How does a small helical protein grip a surface that mixes greasy side chains, acidic groups and exposed backbone? This site on an N-acetyltransferase domain-containing protein offers all three. Covering nonpolar surface generally helps association, but polar groups that lose their water need new partners.

Target sequence: MKIIETERLYLRELLIDDKKELMKVLSNPESMEFYPNPFSEEKVEKWIQWNIENYKKYKHGLWAVILKEGEVFIGDCGITIQNIGDETVPEIGFHIIKEYCNRGFATEAALACKEYAFKILHYPEIFSYTAVRNIPSQKVAEKIGMRIYKYFEKYGEKQIVRVASNKVP

Starting minibinder, 71 residues: MSIKELFEEMLKNPNDPRAIRKLFYQALKQNPPEAFEIFRKLFKANSDRGFNEEQRKAFRQIFREVLKKLQ

Computed backbone of the complex, before any changes:
Amino acid sequence: MKIIETERLYLRELLIDDKKELMKVLSNPESMEFYPNPFSEEKVEKWIQWNIENYKKYKHGLWAVILKEGEVFIGDCGITIQNIGDETVPEIGFHIIKEYCNRGFATEAALACKEYAFKILHYPEIFSYTAVRNIPSQKVAEKIGMRIYKYFEKYGEKQIVRVASNKVP
Amino acid sequence: MSIKELFEEMLKNPNDPRAIRKLFYQALKQNPPEAFEIFRKLFKANSDRGFNEEQRKAFRQIFREVLKKLQ
């Protein structure tokens, strides 16, 4: 079932059977450069289960990102509940398989998730964070209209947090 | 007071952040998931008519407290 549809993409709930496709990004050391380690197969399984529980609890989580042309699994993107220092907030996250990077897909998916948070979930704010050195991820947050909010420490390095406010009329 | 009754009481003064905060904390103590759904409905209803800065601040604070309780 499609949760979100864009020009080139649709987002659907993750399934257990997505493990092998999702490992193409989460188990790839280059794609996971800004994390302590790439995910083992078991950790990818737990990641999928965690999101299945998120769908029940929050009515959102990270979703499978599907390229409509060819029905190709290209990564995950969505909204999860995160701790940024002492604050608990909804956060847009994404992981796009390397072969599909730099084609605007992360920005397209993340923008749609921002709009979903505001128009469907009626959230007053949405956040994004990443390591300060993760320039590509910062560019995505900037392109979808998020502004710098604060910094905090995670994984032994400084993280930059951006925020967007719901400006419903 | 039931969750439904708290929601209806909040609707009587939808632009009064102090009244909403008080009733909302009662809903949070009773049933955090249901209080979260009430928050989203109240935010939507008030945003259709425009928020002033005091209201926006109050709703952001409540929202973060609900997420922390649900986590």
């Amino acid at each position: 079932m499609k949760i979100i549809e864009t020009e080139r993409l649709y987002l659907r709930e993750l399934l257990i059977d997505d493990k092998k496709e999702l490992m193409k990004v989460l188990s790839n050391p280059e794609s996971m450069e800004f994390y302590p380690n790439p995910f083992s197969e078991e950790k990818v399984e737990k990641w999928i289960q965690w999101n299945i529980e998120n769908y029940k609890k929050y009515k959102h989580g990270l979703w499978a990102v599907i390229l409509k042309e060819g029905e190709v699994f290209i990564g995950d993107c969505g909204i999860t509940i995160q701790n940024i220092g002492d604050e608990t907030v909804p956060e847009i996250g994404f992981h796009i398989i390397k072969e599909y990077c730099n084609r605007g897909f992360a920005t397209e998916a993340a923008l749609a998730c921002k709009e979903y948070a505001f128009k469907i979930l009626h959230y007053p704010e949405i956040f994004s964070y990443t390591a300060v050195r993760n320039i590509p991820s910062q560019k995505v947050a900037e392109k979808i209209g998020m502004r710098i909010y604060k910094y905090f420490e995670k994984y032994g390095e400084k993280q930059i947090v951006r925020v967007a406010s719901n400006k419903v009329p | 007071m039931s969750i439904k009754e708290l929601f209806e009481e909040m609707l009587k003064n939808p632009n009064d952040p102090r009244a909403i905060r008080k009733l909302f904390y009662q809903a949070l103590k009773q049933n955090p998931p249901e209080a979260f759904e009430i928050f989203r409905k109240l935010f939507k209803a008030n945003s259709d008519r425009g928020f002033n800065e005091e209201q926006r601040k109050a709703f952001r604070q409540i929202f973060r407290e609900v997420l922390k309780k649900l986590q």

All structures here, and every gain or loss in binding, come from computation and have not been checked by experiment.

The binder meets the target with helix 3, which includes positions 36 to 48, and helix 4, which includes 53 to 70. Each variant is made from the best design so far, called the parent, and compared with it. Edits carry forward only when a variant becomes the new parent.

## Variant 1

R40E+D48T+R64H changes three charged binder residues. Arg40 hydrogen-bonds to the backbone of target Leu121 and lies against Tyr123, while Asp48 grazes target Val168 and Pro169. Arg64 forms salt bridges with target Glu87 and Glu125 and a hydrogen bond with Tyr149.

The variant comes out behind in the prediction, with no reliable pose. Losing the arginines' polar contacts is a plausible cause, though the edits cannot be separated.

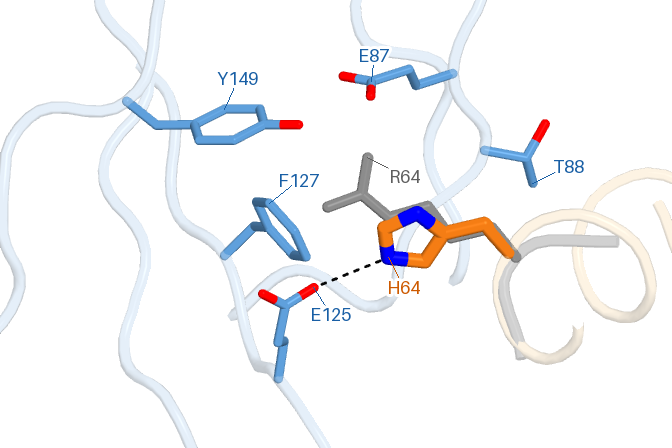
R64H near target Glu87, Glu125 and Tyr149, with the old side chain gray, the new one orange and target residues blue. Dashes in these pictures mark polar contacts in a single prediction; the text follows the consensus of the predictions, so the two can differ.

## Variant 2

R40N+L67F shortens binder Arg40, which reaches target Leu121, and enlarges Leu67, which rests on target Ile81, Val89 and Pro90.

Predicted binding is reduced, and the binder's placement is uncertain. Asparagine may fall short of the target backbone, or phenylalanine may crowd the nonpolar patch.

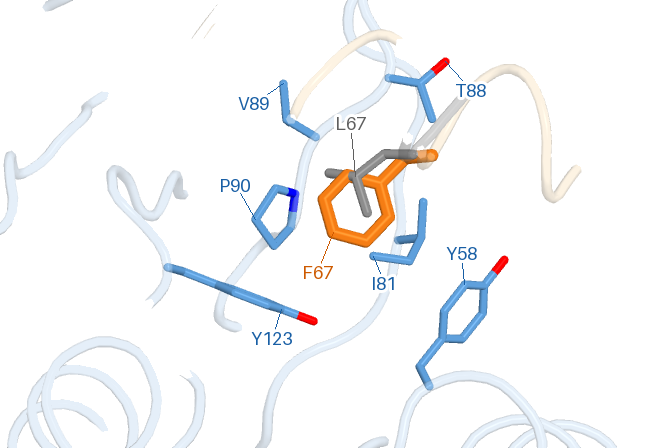
L67F beside target Ile81, Val89 and Pro90.

## Variant 3

F51I+R64K alters binder Phe51, a loop residue without lasting target contact, and Arg64, the partner of target Glu87, Glu125 and Tyr149.

The calculation favors this pair, and the variant becomes the parent. Lys64 keeps those polar contacts and adds packing against target Val89 and Phe127. The slimmer cation may fit more easily, although Ile51, still off the interface, could contribute indirectly.

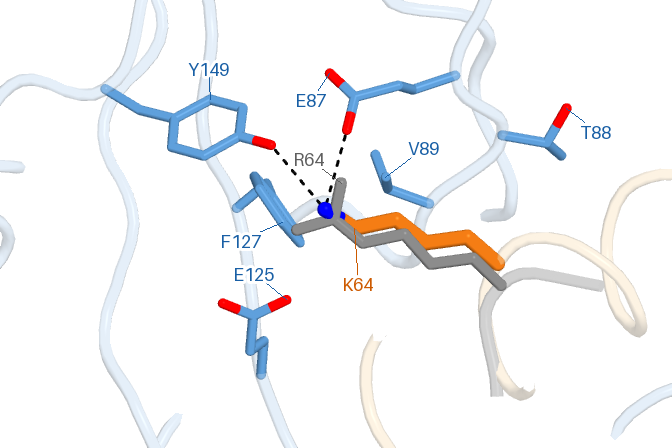
R64K among target Glu87, Val89, Glu125, Phe127 and Tyr149.

## Variant 4

E53V+F63L edits binder helix 4, where Glu53 has no regular partner and Phe63 lies against target Tyr123 and Pro124.

The variant underperforms badly in silico and yields no trustworthy pose. Position 63 is the likelier cause, since branched leucine may fit poorly where the flat ring lay.

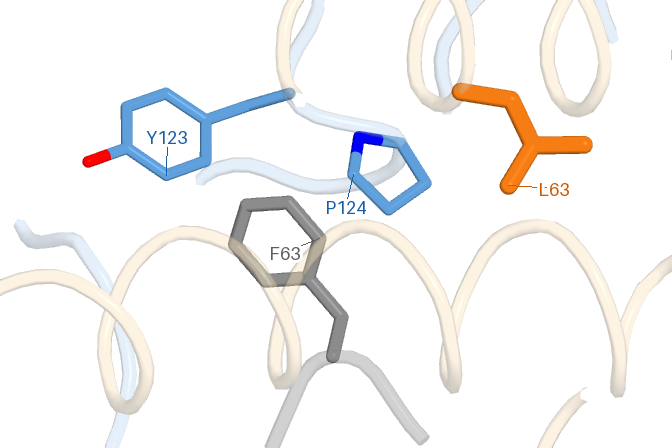
F63L, overlaid on the parent's pose, near target Tyr123 and Pro124.

## Variant 5

In F43L+R56D+R60E, the binder gives up Phe43, which covers target His122 and Pro124; Arg56, which brushes target Asn166 and Val168; and Arg60, which touches target Pro124 and pairs with Glu125.

Predicted binding is sharply reduced, and no dependable complex emerges. Glu60 would probably repel target Glu125, and lost ring packing may add to the cost.

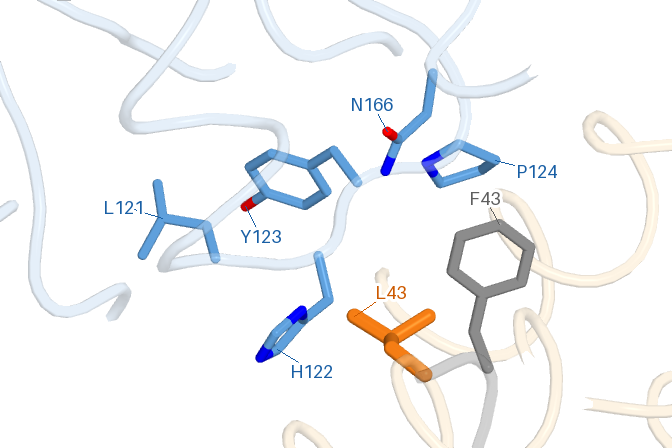
F43L near target His122, Pro124 and Asn166.

## Variant 6

E37R+R56L+K68E changes binder residues with only glancing contacts: Glu37 with target Lys59, Arg56 with target Asn166 and Val168, and Lys68 with target Asp86 and Thr88.

The combination is predicted to be very harmful, leaving the pose unresolved. Such light contacts hardly explain this, but both charge reversals could put like charges together, at target Lys59 and Asp86.

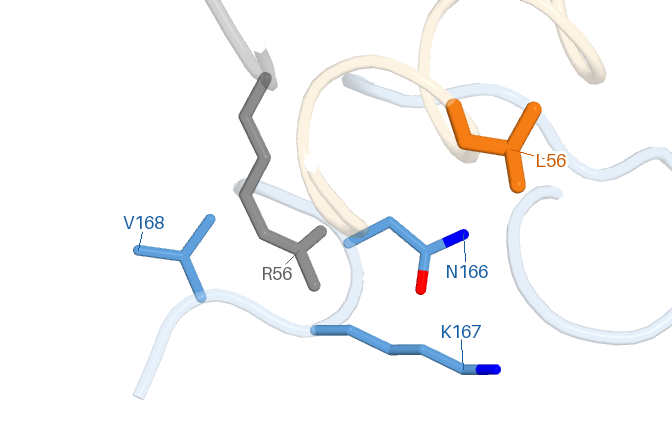
R56L, overlaid on the parent's pose, near target Asn166, Lys167 and Val168.

## Variant 7

E53P+F63V+Q71N replaces the binder's unengaged Glu53, its Phe63 over target Tyr123 and Pro124, and its terminal Gln71, which hydrogen-bonds to target Asn83.

This variant falls far behind in the prediction and cannot be placed with confidence. Proline and valine may unsettle helix 4, and the shorter side chains at 63 and 71 may miss their partners.

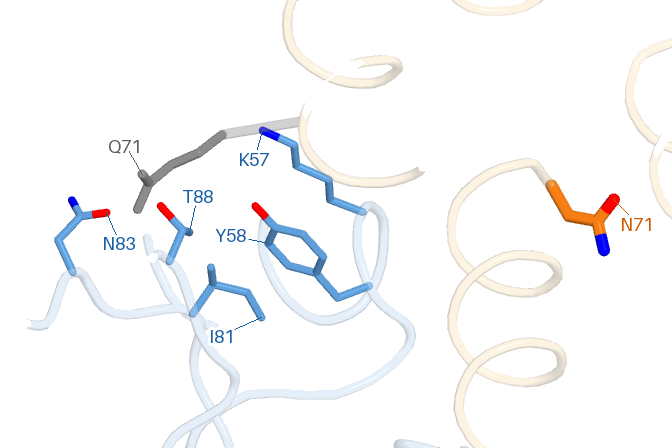
Q71N, overlaid on the parent's pose, near target Lys57, Asn83 and Thr88.

## Variant 8

R40Q+F63Q+K64R spans both contact helices. Binder Arg40 here hydrogen-bonds to the backbone of target Tyr58 and Leu121, Phe63 covers target Tyr123 and Pro124, and Lys64 bridges the target glutamates.

Predicted binding is essentially unchanged, so the parent stays. Gln40 keeps only the bond to target Leu121. Gln63 retains the ring's packing partners, adds target Pro90 and bonds to the Glu125 backbone, while Arg64 preserves the salt bridges. Gains at 63 may offset losses at 40.

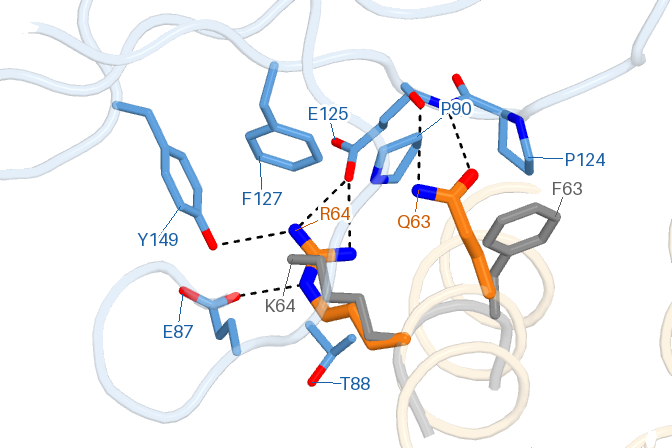
K64R and F63Q with target Glu87, Pro90, Pro124, Glu125 and Tyr149.

## Variant 9

F36L is a single edit in binder helix 3, where Phe36 leans on target Tyr123.

It is predicted to be helpful and is carried forward. Leu36 packs against target Tyr58 instead, and binder Arg40 gains a hydrogen bond to target Tyr123, although Phe43 loses touch with target His122. The smaller side chain may give Arg40 room to settle.

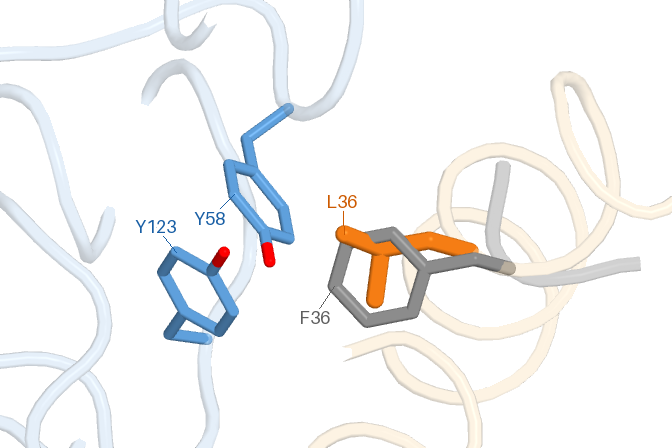
F36L with target Tyr58 and Tyr123.

## Variant 10

R40H+Q71M removes binder Arg40, now hydrogen-bonded to target Tyr58, Leu121 and Tyr123, and Gln71, bonded to target Lys57 and Asn83.

The calculation strongly disfavors the pair. His40 merely rests on target Tyr123. Met71 keeps its backbone bond to target Lys57 but trades the Asn83 bond for packing on Ile81, Asn83 and Thr88. The lost hydrogen bonds probably outweigh the added packing.

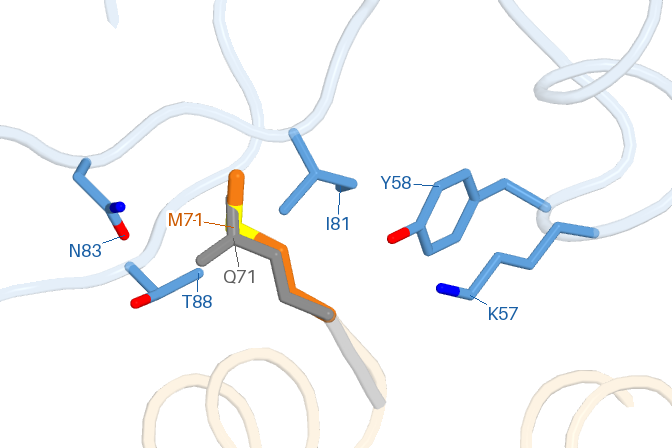
Q71M near target Lys57, Ile81, Asn83 and Thr88.

## Variant 11

R56Y puts a ring where binder Arg56 hydrogen-bonds to the backbone of target Asn166.

The edit is predicted to be harmless, but is not retained. Tyr56 bonds to the backbone of target Pro124 and lies along Lys167, which also pairs with binder Glu53. Binder Arg60, Lys64 and Lys68 each lose some packing, so the exchange appears even.

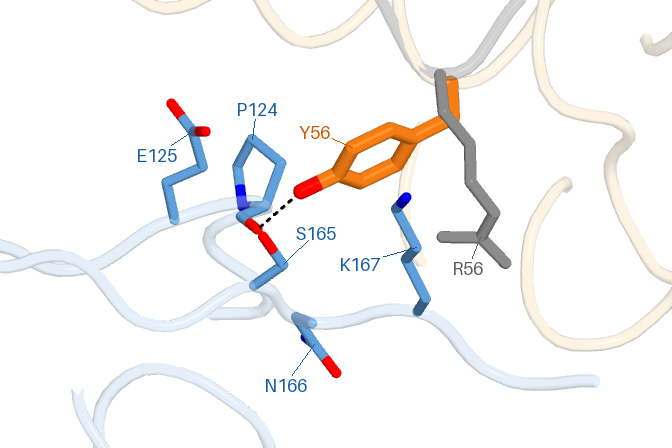
R56Y beside target Pro124, Asn166 and Lys167.

## Variant 12

D48E lengthens binder Asp48, which has no persistent contact in this parent.

The variant draws level in the prediction. Glu48 reaches target Pro169, but a flexible, charged side chain at the rim probably gains little from that touch.

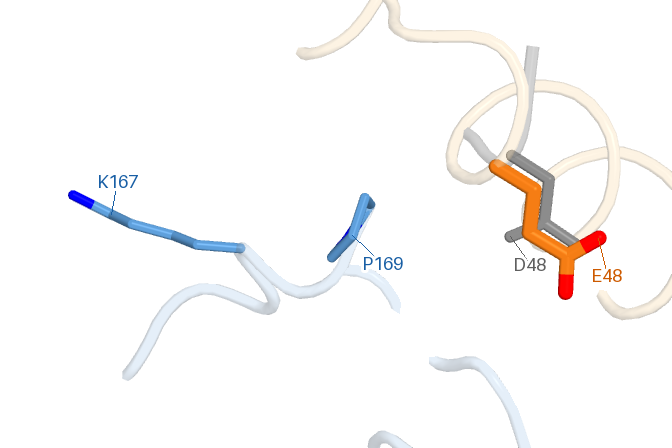
D48E near target Lys167 and Pro169.

## Variant 13

E37D+E53L changes binder Glu37, which skims target Lys59, and Glu53, which has no stable partner.

The calculation shows no preference. Neither new residue engages the target, and binder Lys68 slips off target Thr88. This tolerance suggests that losing Glu53 was not itself the trouble in variants 4 and 7.

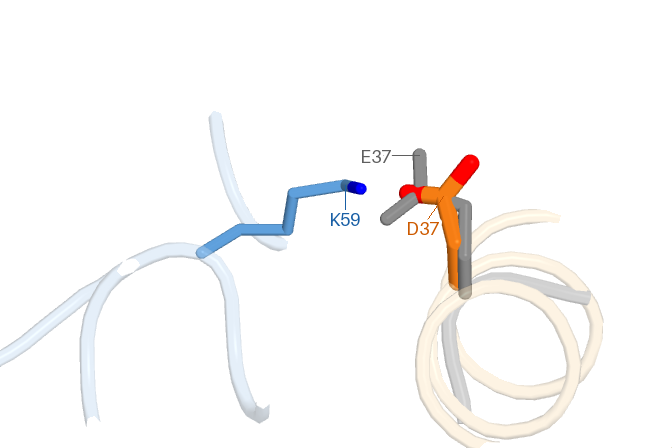
E37D near target Lys59.

## Variant 14

K44Q+F63H+K68I affects binder Lys44 on target His122, Phe63 on target Tyr123 and Pro124, and Lys68 on target Thr88.

In silico, the variant underperforms by a wide margin, without a credible pose to explain why. Histidine may offer neither phenylalanine's nonpolar face nor glutamine's bonding geometry, but either lysine edit could also matter.

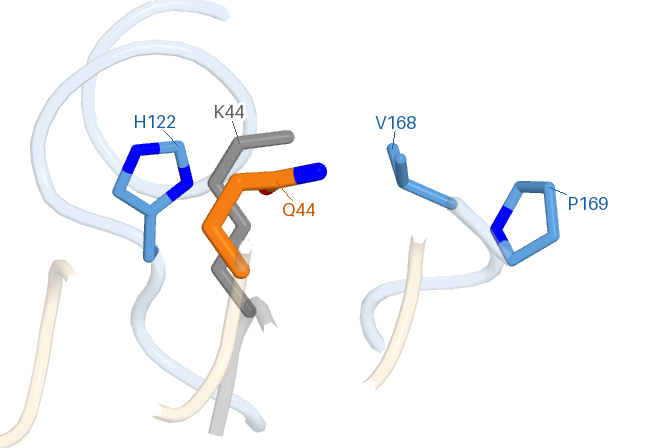
K44Q near target His122, Val168 and Pro169.

## Variant 15

F43H+K64R exchanges binder Phe43, against target Tyr123, Pro124 and Asn166, and Lys64, between the target glutamates.

Predicted binding stays about the same. His43 still touches target Pro124 and bonds to the His122 backbone, and Arg64 keeps the salt bridges. The new bond may help balance losses elsewhere, including binder Arg56's hydrogen bond and Arg60's salt bridge.

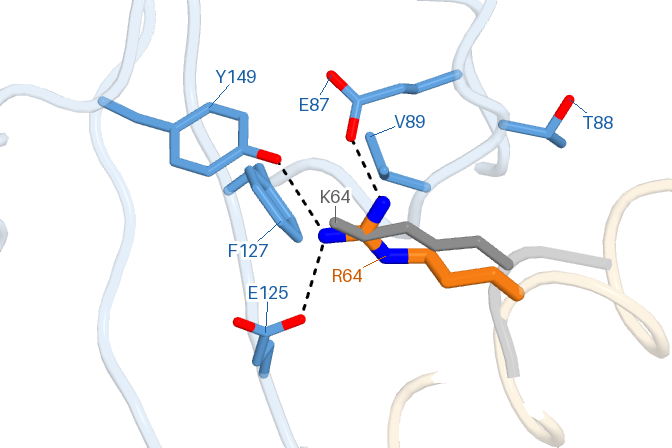
K64R among target Glu87, Val89, Glu125 and Tyr149.

## Variant 16

S47V+F63Q+K64R changes binder Ser47, which lacks a steady contact, along with Phe63 on target Tyr123 and Pro124 and Lys64 at the target glutamates.

The variant comes out ahead in the prediction and becomes the parent. Val47 meets target Pro169, Gln63 again combines packing with a bond to the target Glu125 backbone, and Arg64 holds the salt bridges. Binder Phe59 and Leu67 newly reach target Pro124 and Tyr123, respectively. Unlike variant 8, this one keeps Arg40, which may let the gains show, though no single edit can be credited.

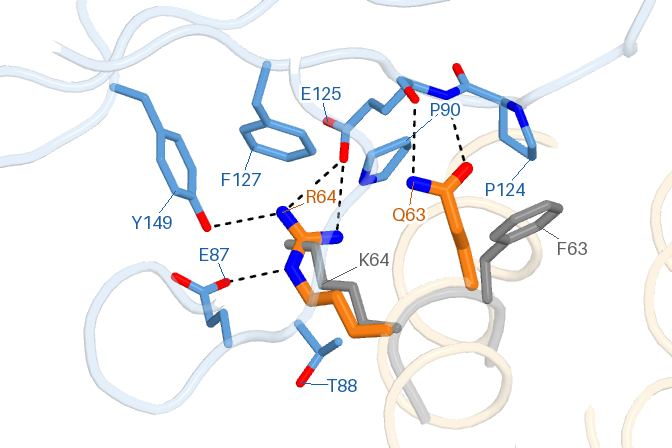
K64R and F63Q beside target Glu87, Pro90, Pro124 and Glu125.

## Variant 17

R40Q+R56Y+L70A replaces binder Arg40, bonded to target Tyr58, Leu121 and Tyr123; Arg56, bonded to target Asn166; and Leu70, whose backbone bonds to target Lys57.

The set is disfavored by the calculation. Ala70 keeps its backbone bond and Tyr56 bonds to target Pro124 and Ser165, but Gln40 loses both target tyrosines. Since R56Y was neutral earlier, position 40 is a likely contributor.

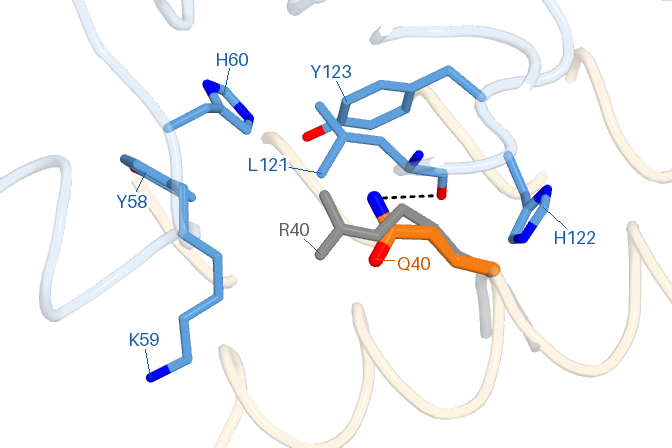
R40Q near target Tyr58, Leu121, His122 and Tyr123.

## Variant 18

R40Q+F43N+R56Y removes the same two arginines, together with binder Phe43, which spans target His122, Tyr123, Pro124 and Asn166.

Predicted binding is greatly reduced. Gln40 and Tyr56 bond as before, Asn43 touches target Pro124 and bonds to the His122 backbone, and binder Leu36 and Val47 lose their packing. The tolerated His43 made the same contacts as Asn43, so a ring's bulk may help seat helix 3.

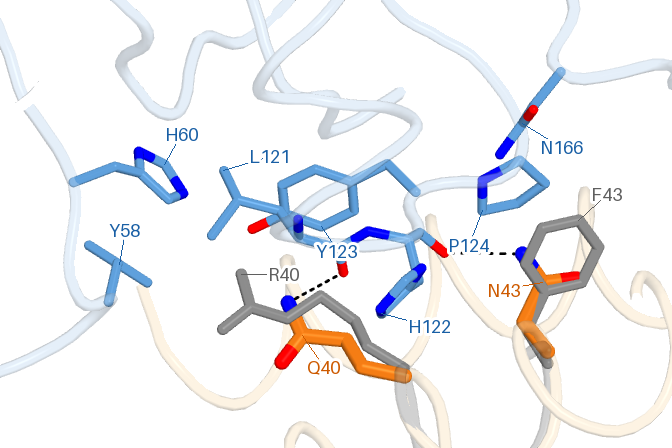
R40Q and F43N with target Leu121, His122, Tyr123 and Pro124.

## Variant 19

P17L+R40Q changes binder Pro17, off the interface in helix 2, and Arg40, the partner of target Tyr58 and Leu121 through Tyr123.

The variant underperforms in silico. Leu17 finds no partner, and Gln40 holds target Leu121 and His122 but neither tyrosine. Glutamine probably lacks arginine's reach and supply of donors, although P17L could also affect the fold.

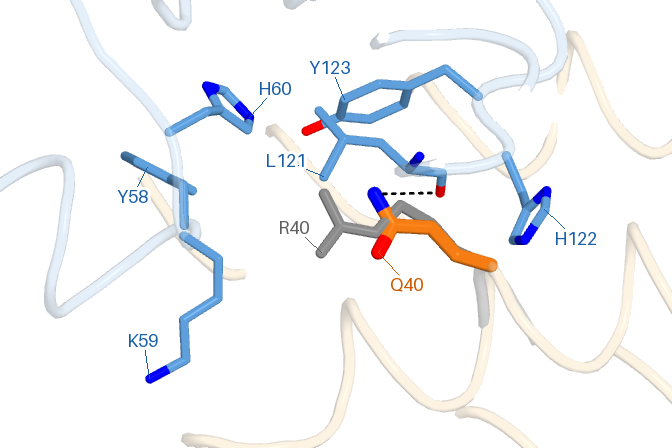
R40Q beside target Tyr58, Leu121 and Tyr123.

## What the target asks of a binder

The best design is variant 16, which comes out far ahead of the start in the prediction and has a confidently modelled interface. It carries F36L+S47V+F51I+F63Q, with position 64 back at arginine.

Final sequence: MSIKELFEEMLKNPNDPRAIRKLFYQALKQNPPEALEIFRKLFKANVDRGINEEQRKAFRQIQREVLKKLQ

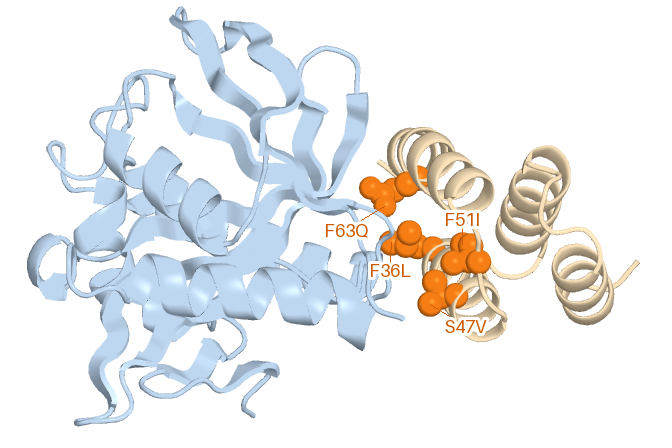
The final complex, with the target pale blue, the binder pale orange and side chains that differ from the start as orange spheres.

The predictions favor a binder that packs around the target stretch from Leu121 to Glu125 while hydrogen-bonding to its backbone. On binder helix 3, that means arginine at 40, a ring at 43 and leucine rather than phenylalanine at 36, with valine at 47 reaching target Pro169. On helix 4, they favor glutamine at 63 for both packing and a backbone bond, positive charges at 60 and 64 facing the target glutamates, and leucine at 67 on the nonpolar patch. Lysine and arginine both serve at 64, and positions 48, 53 and 56 allow some variation.

The predictions argue against shortening binder Arg40, placing leucine, valine or histidine at 63, dropping the ring at 43, or setting like charges opposite each other. These warnings all rest on combined edits, and the one about Arg40 recurs most often.